Nanobody design against an ArsR family transcriptional regulator

The site on this ArsR family transcriptional regulator from Bacillota is largely polar, with acidic and basic side chains set among aromatic rings and exposed backbone. A binder has to displace water from these groups, replace the lost hydrogen bonds and accommodate charges of both signs. All structures and binding effects described here are computed, not measured.

Target sequence: MKMTKEYQEAMRKKAELLKAIAHPVRLCLTRKLYENGKCNVTYFTDCLETSQSNISQHLAKMRDLGVVDCEKEGQTVYYFIKDDSIKHIMSVLFDEKKER

Starting nanobody sequence: QVQLVESGGGSVQAGGSLRLSCAASGQTSRIVVRGWFRQAPGKEREGVAALNVNTGRTYYADSVKGRFTVSLDNAKNTVYLQMNSLKPEDTALYYCAAIEIAPKDILDPSGYSYWGQGTQVTVSA

The predicted pose of the binder on its target:
């Protein structure tokens, strides 16, 4: 198939974003960031029946793939959704209100 | 880092309507909740309405349900409070507020980080 390099790169980046949330734990993390705003790792422990180290590993993967980013406030690291299309996906999957 | 500016306050007779506006500027991309609060003379500041800007979920104090509507214009980064069927007890200084972490009690003013200077609403009998 003949595709431009630009088109192939765009498809690859979109697919990587979807792959980054295509996991039950990472989807839950993303939903919580969407609903609550920025969070640190300990916030997620009640949501998920898994360890803080597993949550940190998933957040790191999501950061590497461009879904989330983090910032320090004092000694606390907060994560937040970086990609706007991910917020729209959360809206489609989880919002109770009408389409925008 | 986030500035909030209210407008739209004024005087109105009971039964009337007003629309307040709250324009946000600065680093607003991580704001998750925007709220409206009010303080009557000699009273504590109280929550009136709030909006989760991601989910679109709205919250109202019981005293204003059915009369007030909060909404968001993303393009203008502006939250509105439509106040209908106004009563003298709605007289207060109205503040808008914002936060990057959704509070447990969305209508509790202590959970909010950014505040406007307020706009006066006066409802005469």
């Amino acid at each position: 198939m003949k595709m431009t390099k630009e088109y192939q790169e765009a498809m690859r980046k979109k697919a990587e974003l979807l792959k980054a949330i295509a996991h039950p734990v990472r989807l839950c993390l993303t939903r919580k960031l969407y609903e609550n705003g920025k969070c640190n790792v300990t916030y997620f422990t009640d949501c998920l029946e898994t360890s803080q180290s597993n949550i940190s590993q998933h957040l790191a993967k999501m950061r590497d793939l461009g879904v989330v980013d983090c910032e320090k406030e004092g000694q606390t690291v907060y994560y937040f959704i970086k990609d706007d299309s991910i917020k729209h996906i959360m809206s489609v999957l989880f919002d109770e209100k009408k389409e925008r | 880092q986030v500035q909030l500016v209210e407008s739209g306050g004024g005087s109105v007779q009971a039964g009337g309507s007003l629309r307040l506006s709250c324009a946000a500027s600065g680093q607003t991309s991580r704001i998750v909740v925007r709220g409206w609060f009010r303080q009557a003379p000699g009273k504590e500041r109280e929550g009136v309405a709030a909006l989760n800007v991601n989910t679109g979920r709205t919250y109202y104090a019981d005293s204003v349900k059915g009369r007030f509507t909060v909404s968001l214009d993303n393009a203008k980064n502006t939250v509105y409070l439509q106040m209908n069927s106004l009563k003298p007890e709605d007289t207060a200084l109205y503040y808008c507020a914002a936060i990057e972490i959704a509070p447990k009690d969305i209508l509790d003013p202590s959970g909010y980080s950014y505040w406007g200077q307020g706009t006066q609403v006066t409802v005469s009998a």

Numbering is sequential along each chain and follows no antibody scheme. On the target, Y34, E35 and N36 end a helix that leads into a loop carrying G37 and K38. E71, E73, Y78 and F80 lie on strands, and K87 on another helix. The binder meets this surface with all three of its CDR loops. Each mutant is made from the running best, initially the starting nanobody, and compared with it.

1. The substitutions are T55→M in CDR2 and A102→G in CDR3. T55 rests against target Y34 and E35, while A102 touches target N36 and shares a backbone hydrogen bond with it. Following both changes, the complex is predicted to show severely impaired binding. No reliable binding arrangement emerges. Methionine may be too long, or glycine may loosen CDR3, but the pair cannot separate these explanations.

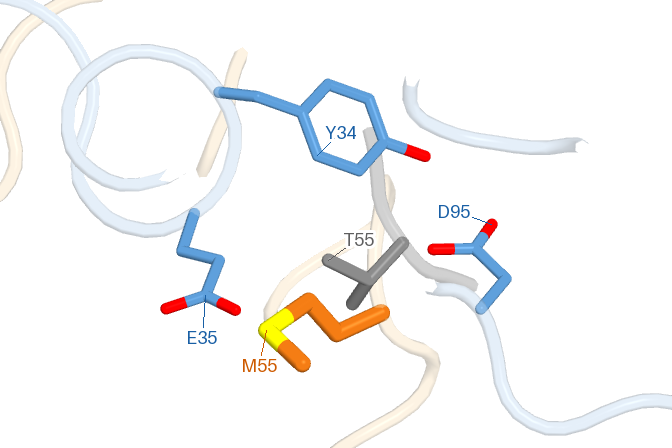
T55→M near target Y34, E35 and D95, with the old side chain in gray, the new one in orange and target residues in blue. Here and below, any dashes link polar atoms that lie close in one sampled model; the text follows the consensus of the predictions, so the two can differ.

2. This mutant combines S29→N in CDR1 with E100→H in CDR3. The backbone of S29 hydrogen-bonds to target K87. E100 lies along target K38, forming a salt bridge and a backbone hydrogen bond, though it also sits near the like-charged target E71 and E73. The binder's computed hold is far weaker, and its placement becomes uncertain. Losing the salt bridge is a plausible cause, although S29→N may contribute.

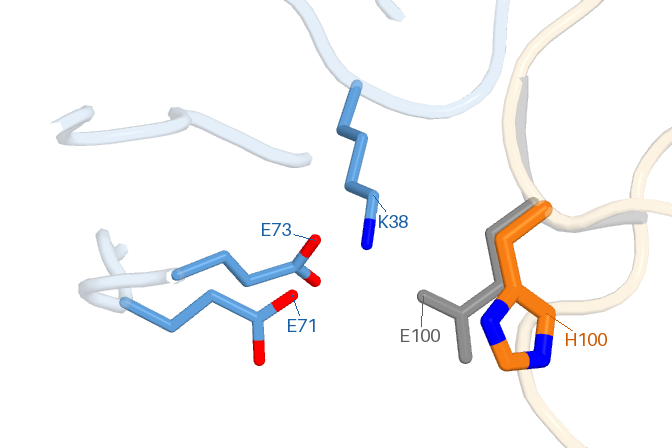
E100→H with target K38, E71 and E73.

3. N54→Y alters a CDR2 residue that nestles against target Y34 and hydrogen-bonds with it through both residues' backbones. If the binder undergoes this substitution, the complex is expected to form far less readily. The model finds no convincing fit, which suggests that a large ring cannot stand in for the compact amide.

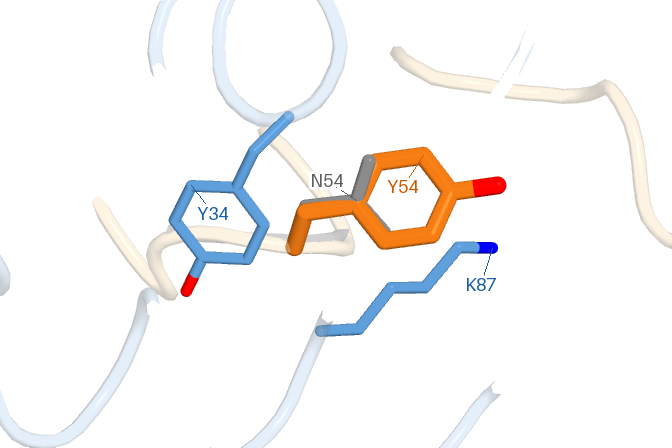
N54→Y overlaid on the earlier design's pose, beside target Y34 and K87.

4. V32→N in CDR1 accompanies I101→L in CDR3. V32 sits against target N36 and G37, and I101 against target K38 and Y78. Put simply, the pair is predicted to make the binder stick much less tightly, with no dependable docking. Both substitutions remove a β-branched side chain, so altered local shape could matter at either position.

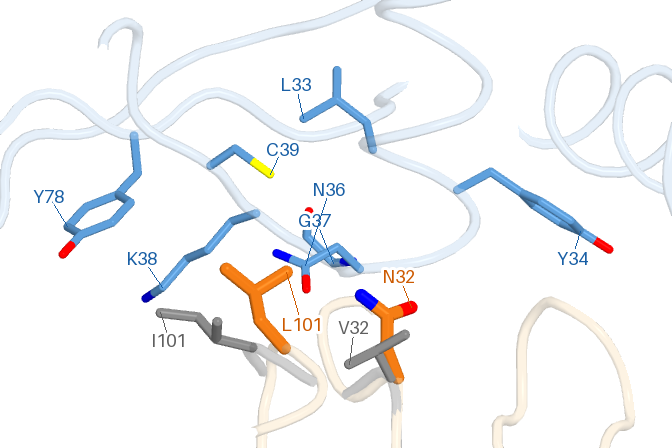
I101→L and V32→N overlaid on the earlier design's pose, near target N36, G37, K38 and Y78.

5. T55→L replaces only the threonine lying against target Y34 and E35. Following this substitution, modelled binding is sharply impaired and the binder has no well-defined position. Leucine adds bulk and removes a hydroxyl beside an acidic residue, and either could be costly. The methionine in mutant 1 shares both features.

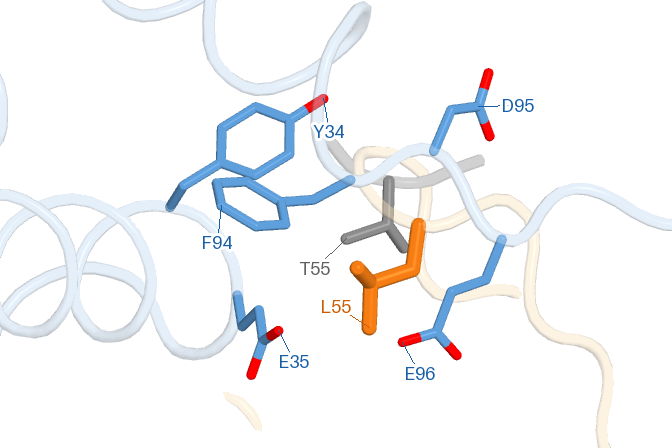
T55→L with target Y34, E35, F94, D95 and E96.

6. I101→F puts an aromatic ring where isoleucine touches target K38 and Y78. In this mutant, the predicted hold on the target is much weaker. No trustworthy complex results. Although a ring can interact well with lysine or tyrosine, there may be too little room for one here.

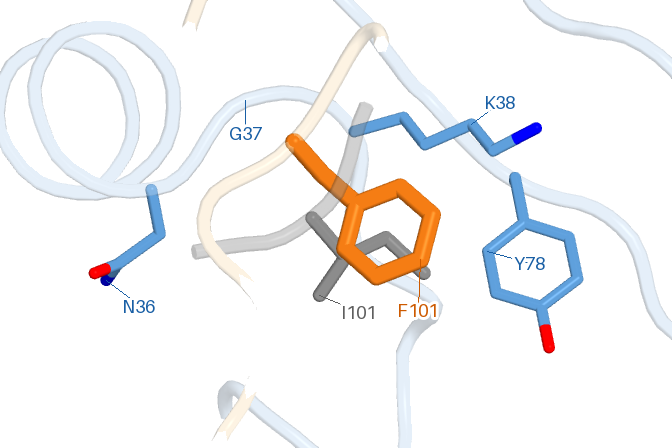
I101→F with target N36, G37, K38 and Y78.

7. N54→E swaps the amide that hydrogen-bonds with target Y34 for a longer, acidic side chain. With this substitution, the complex is expected to form much less readily, and its geometry is unresolved. Glutamate's carboxylate cannot donate a hydrogen bond, and its extra length may disturb the close fit.

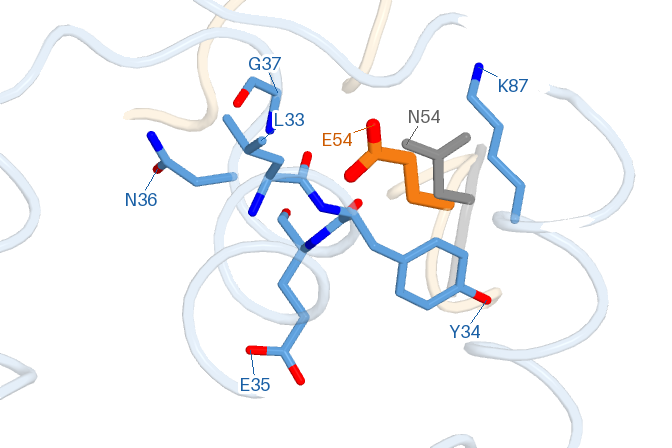
N54→E overlaid on the earlier design's pose, near target Y34, E35 and K87.

8. V32→Q and N54→I change the binder's contact with target N36 and G37 and its hydrogen-bonding partner for target Y34. Together they are predicted to make it stick far less tightly, leaving no credible binding mode. The sensitivity of position 54 in mutants 3 and 7 could suffice to explain this, so little is learned about glutamine at 32.

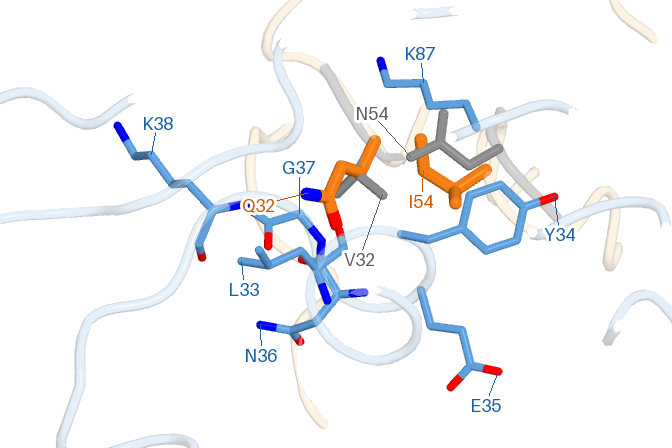
N54→I and V32→Q overlaid on the earlier design's pose, near target Y34, N36 and G37.

9. A102→K lengthens and charges the CDR3 residue that touches target N36 and pairs with its backbone. Following this substitution, the complex shows improved binding in the prediction, and the mutant becomes the running best. K102 keeps both interactions and adds none, so the contacts do not explain the gain. A positive charge may suit the neighborhood of target E35, but no salt bridge appears.

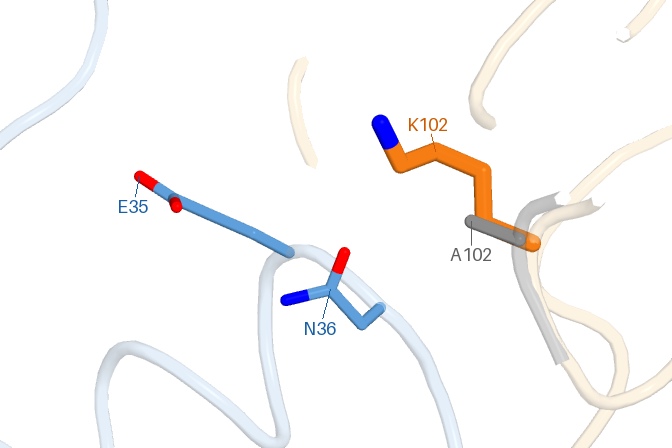
A102→K with target E35 and N36.

10. On the K102 background, S29→W is paired with V32→N. The backbone of S29 bonds to target K87, and V32 lies against target N36 and G37. In this mutant, the computed hold is far weaker, with no settled orientation on the target. V32→N also features in mutant 4, which casts suspicion on it, but neither mutant isolates it.

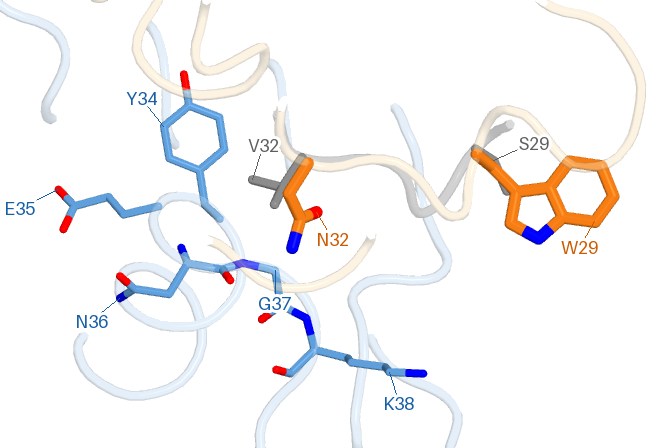
V32→N and S29→W overlaid on the earlier design's pose, near target Y34, N36, G37 and K38.

11. V32→L adds a carbon to the side chain resting on target N36 and G37. If the binder undergoes this substitution, its complex is predicted to form less readily. L32 retains both neighbors and also reaches target E35. More contact need not mean a better fit: valine probably matches the space, and larger residues may crowd the end of the helix.

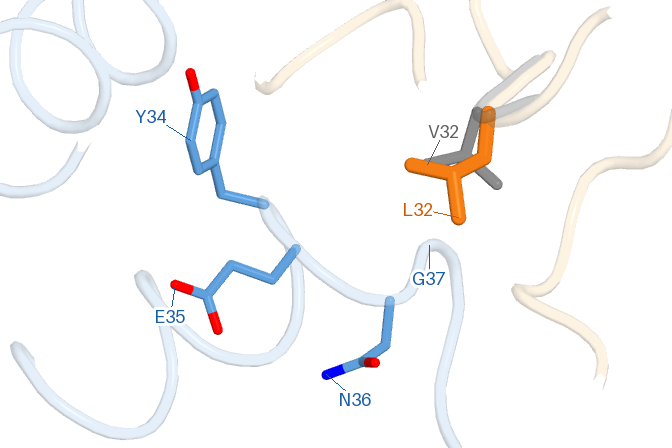
V32→L with target Y34, E35, N36 and G37.

12. T55→I and E100→A alter the residue beside target Y34 and E35 and the salt-bridge partner of target K38. Put simply, the binder is expected to stick much less tightly, and it cannot be placed with confidence. Isoleucine keeps threonine's branching without its hydroxyl, while alanine removes the charge. Either loss could be responsible.

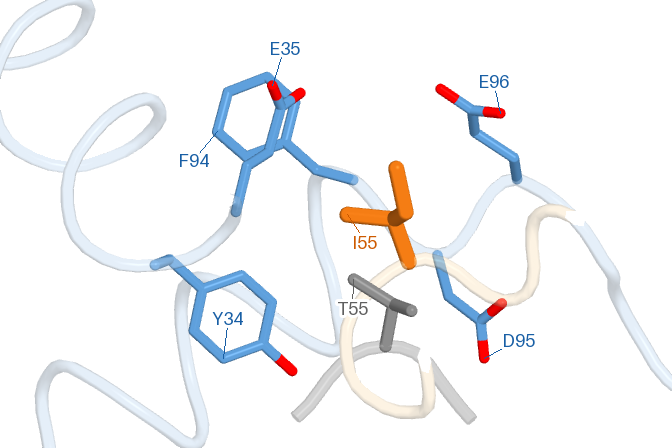
T55→I with target Y34, E35, F94, D95 and E96.

13. R30→S in CDR1 comes with E100→L. R30 forms a salt bridge with target E71 and leans on target F80, while E100 pairs with target K38. Following these substitutions, predicted binding is greatly impaired and no clear complex emerges. Neither salt bridge can survive, which is a likely reason, though their separate contributions are unknown.

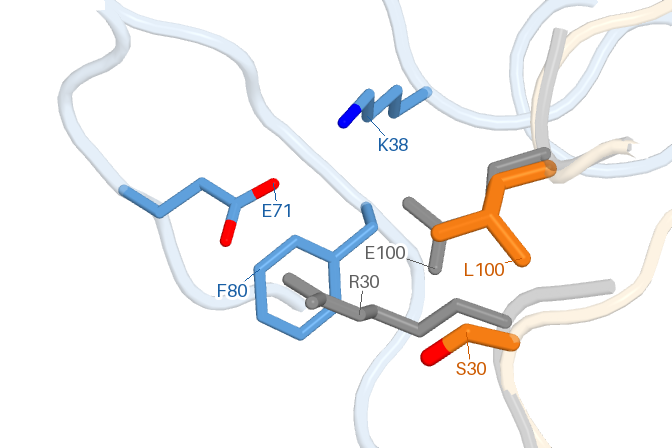
E100→L and R30→S overlaid on the earlier design's pose, near target K38, E71 and F80.

14. S29→P changes a residue that reaches target K87 through its backbone. In this mutant, the modelled hold is essentially unchanged, and the running best keeps serine. P29 makes the same hydrogen bond, presumably through the carbonyl that proline retains. The serine hydroxyl therefore seems dispensable.

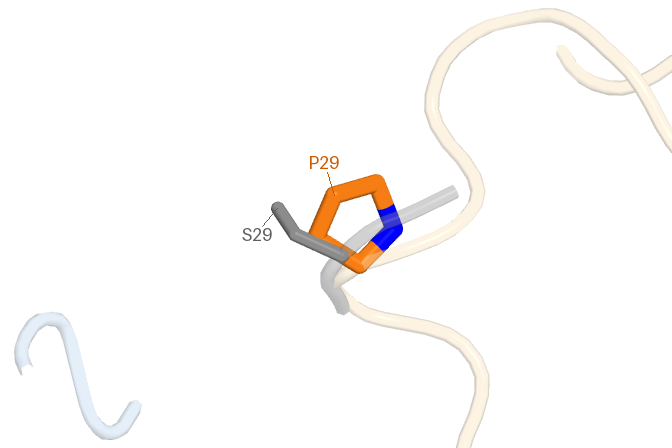
S29→P, with no target residue close enough to be drawn.

15. N54→H offers another polar side chain in place of the asparagine bonded to target Y34. With this substitution, the complex is predicted to form far less readily. Yet H54 preserves the hydrogen bonds and the close contact with Y34, so the interactions alone do not account for the drop. The ring may make them with poorer geometry.

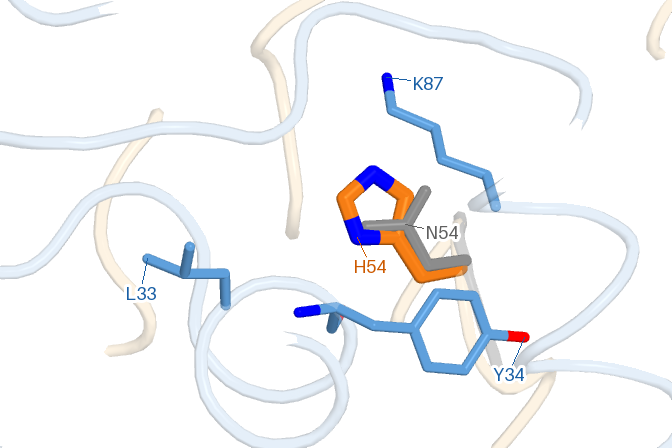
N54→H with target L33, Y34 and K87.

16. I101→Q makes the side chain next to target K38 and Y78 polar and flexible. Put simply, it is predicted to make the binder stick more tightly, and it joins K102 in the running best. Q101 gives up Y78, stays against K38 and gains a hydrogen bond to the K38 backbone. A slender amide may suit this polar edge better than the hydrophobic residues tried here.

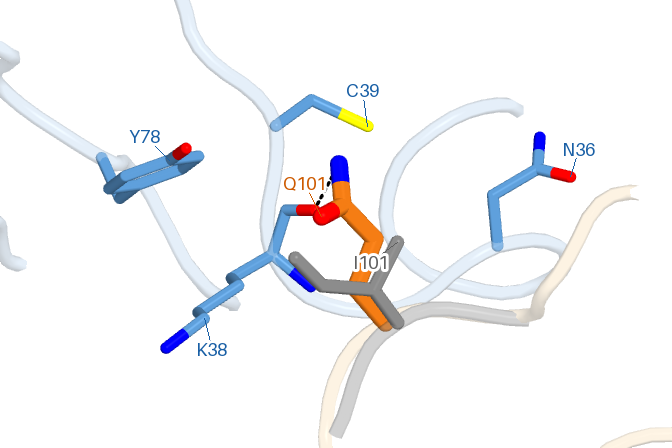
I101→Q with target N36, K38, C39 and Y78.

17. Q101→W replaces the glutamine that touches target K38 and bonds to its backbone. Following this substitution, computed binding is severely impaired, and the docking is no longer reliable. Together with phenylalanine in mutant 6, this suggests that position 101 accommodates aromatic bulk poorly.

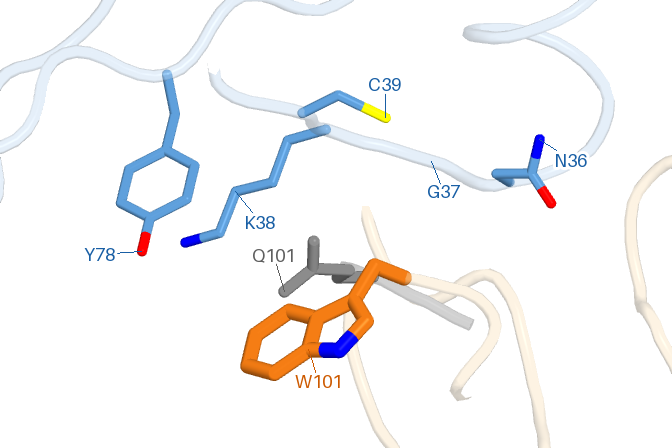
Q101→W with target N36, G37, K38, C39 and Y78.

18. I99→T and S113→A change CDR3 residues that have no persistent contact with the target. In this mutant, the predicted hold is stronger, and both substitutions enter the running best. Neither new residue makes lasting contact either, and Q101 loses its hydrogen bond to the backbone of target K38, so that bond appears inessential. The gain may come indirectly from the shape of CDR3, and cannot be assigned to either substitution alone.

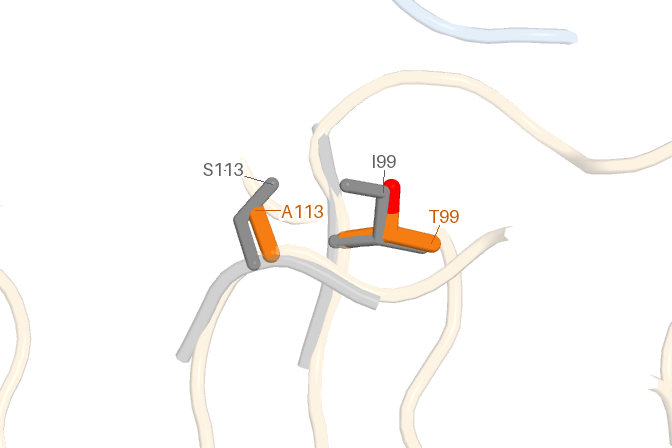
I99→T and S113→A, with no target residue close enough to be drawn.

19. N54→P puts a rigid ring in place of the asparagine hydrogen-bonded to target Y34. If the binder undergoes this substitution, the complex is expected to form much less readily. P54 still touches Y34 and bonds to it through its own backbone, but the bond to the Y34 backbone disappears, as does the contact between binder T55 and Y34. Proline probably both removes a donor and shifts CDR2.

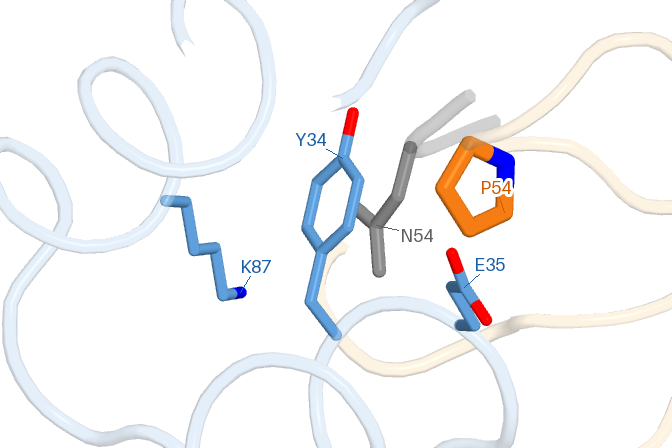
N54→P with target Y34, E35 and K87.

The best design overall is mutant 18, which carries I99→T, I101→Q, A102→K and S113→A, all in CDR3. It is predicted to bind far better than the starting nanobody, with a confidently modelled interface.

Final sequence: QVQLVESGGGSVQAGGSLRLSCAASGQTSRIVVRGWFRQAPGKEREGVAALNVNTGRTYYADSVKGRFTVSLDNAKNTVYLQMNSLKPEDTALYYCAATEQKPKDILDPSGYAYWGQGTQVTVSA

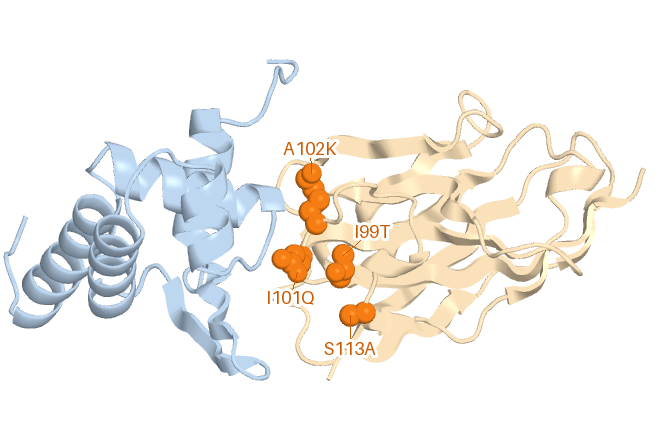
The whole final complex, with the target in pale blue, the binder in pale orange and the side chains that differ from the start as orange spheres.

The predictions favor a binder that follows the target closely from Y34 to K38 and hydrogen-bonds to its backbone. In CDR2, that means asparagine at 54 against target Y34, where every replacement tested is costly, and a small polar threonine at 55 in preference to larger hydrophobic residues. Binder N52 bonds to the backbone of target E35 but is untested. In CDR1, a compact valine at 32 suits target N36 and G37, while position 29 reaches target K87 by its backbone and accepts serine or proline.

The favored design also keeps its salt bridges, binder R30 to target E71 and binder E100 to target K38, even though R30 lies near K38 and E100 near target E71 and E73. The case for keeping them rests only on double mutants. Elsewhere in CDR3, the predictions favor a flexible, polar glutamine at 101, lysine at 102 with its backbone paired to target N36, and T99 with A113 behind the interface. They weigh against aromatic rings at 54 and 101 and against added hydrophobic bulk at 32 and 55.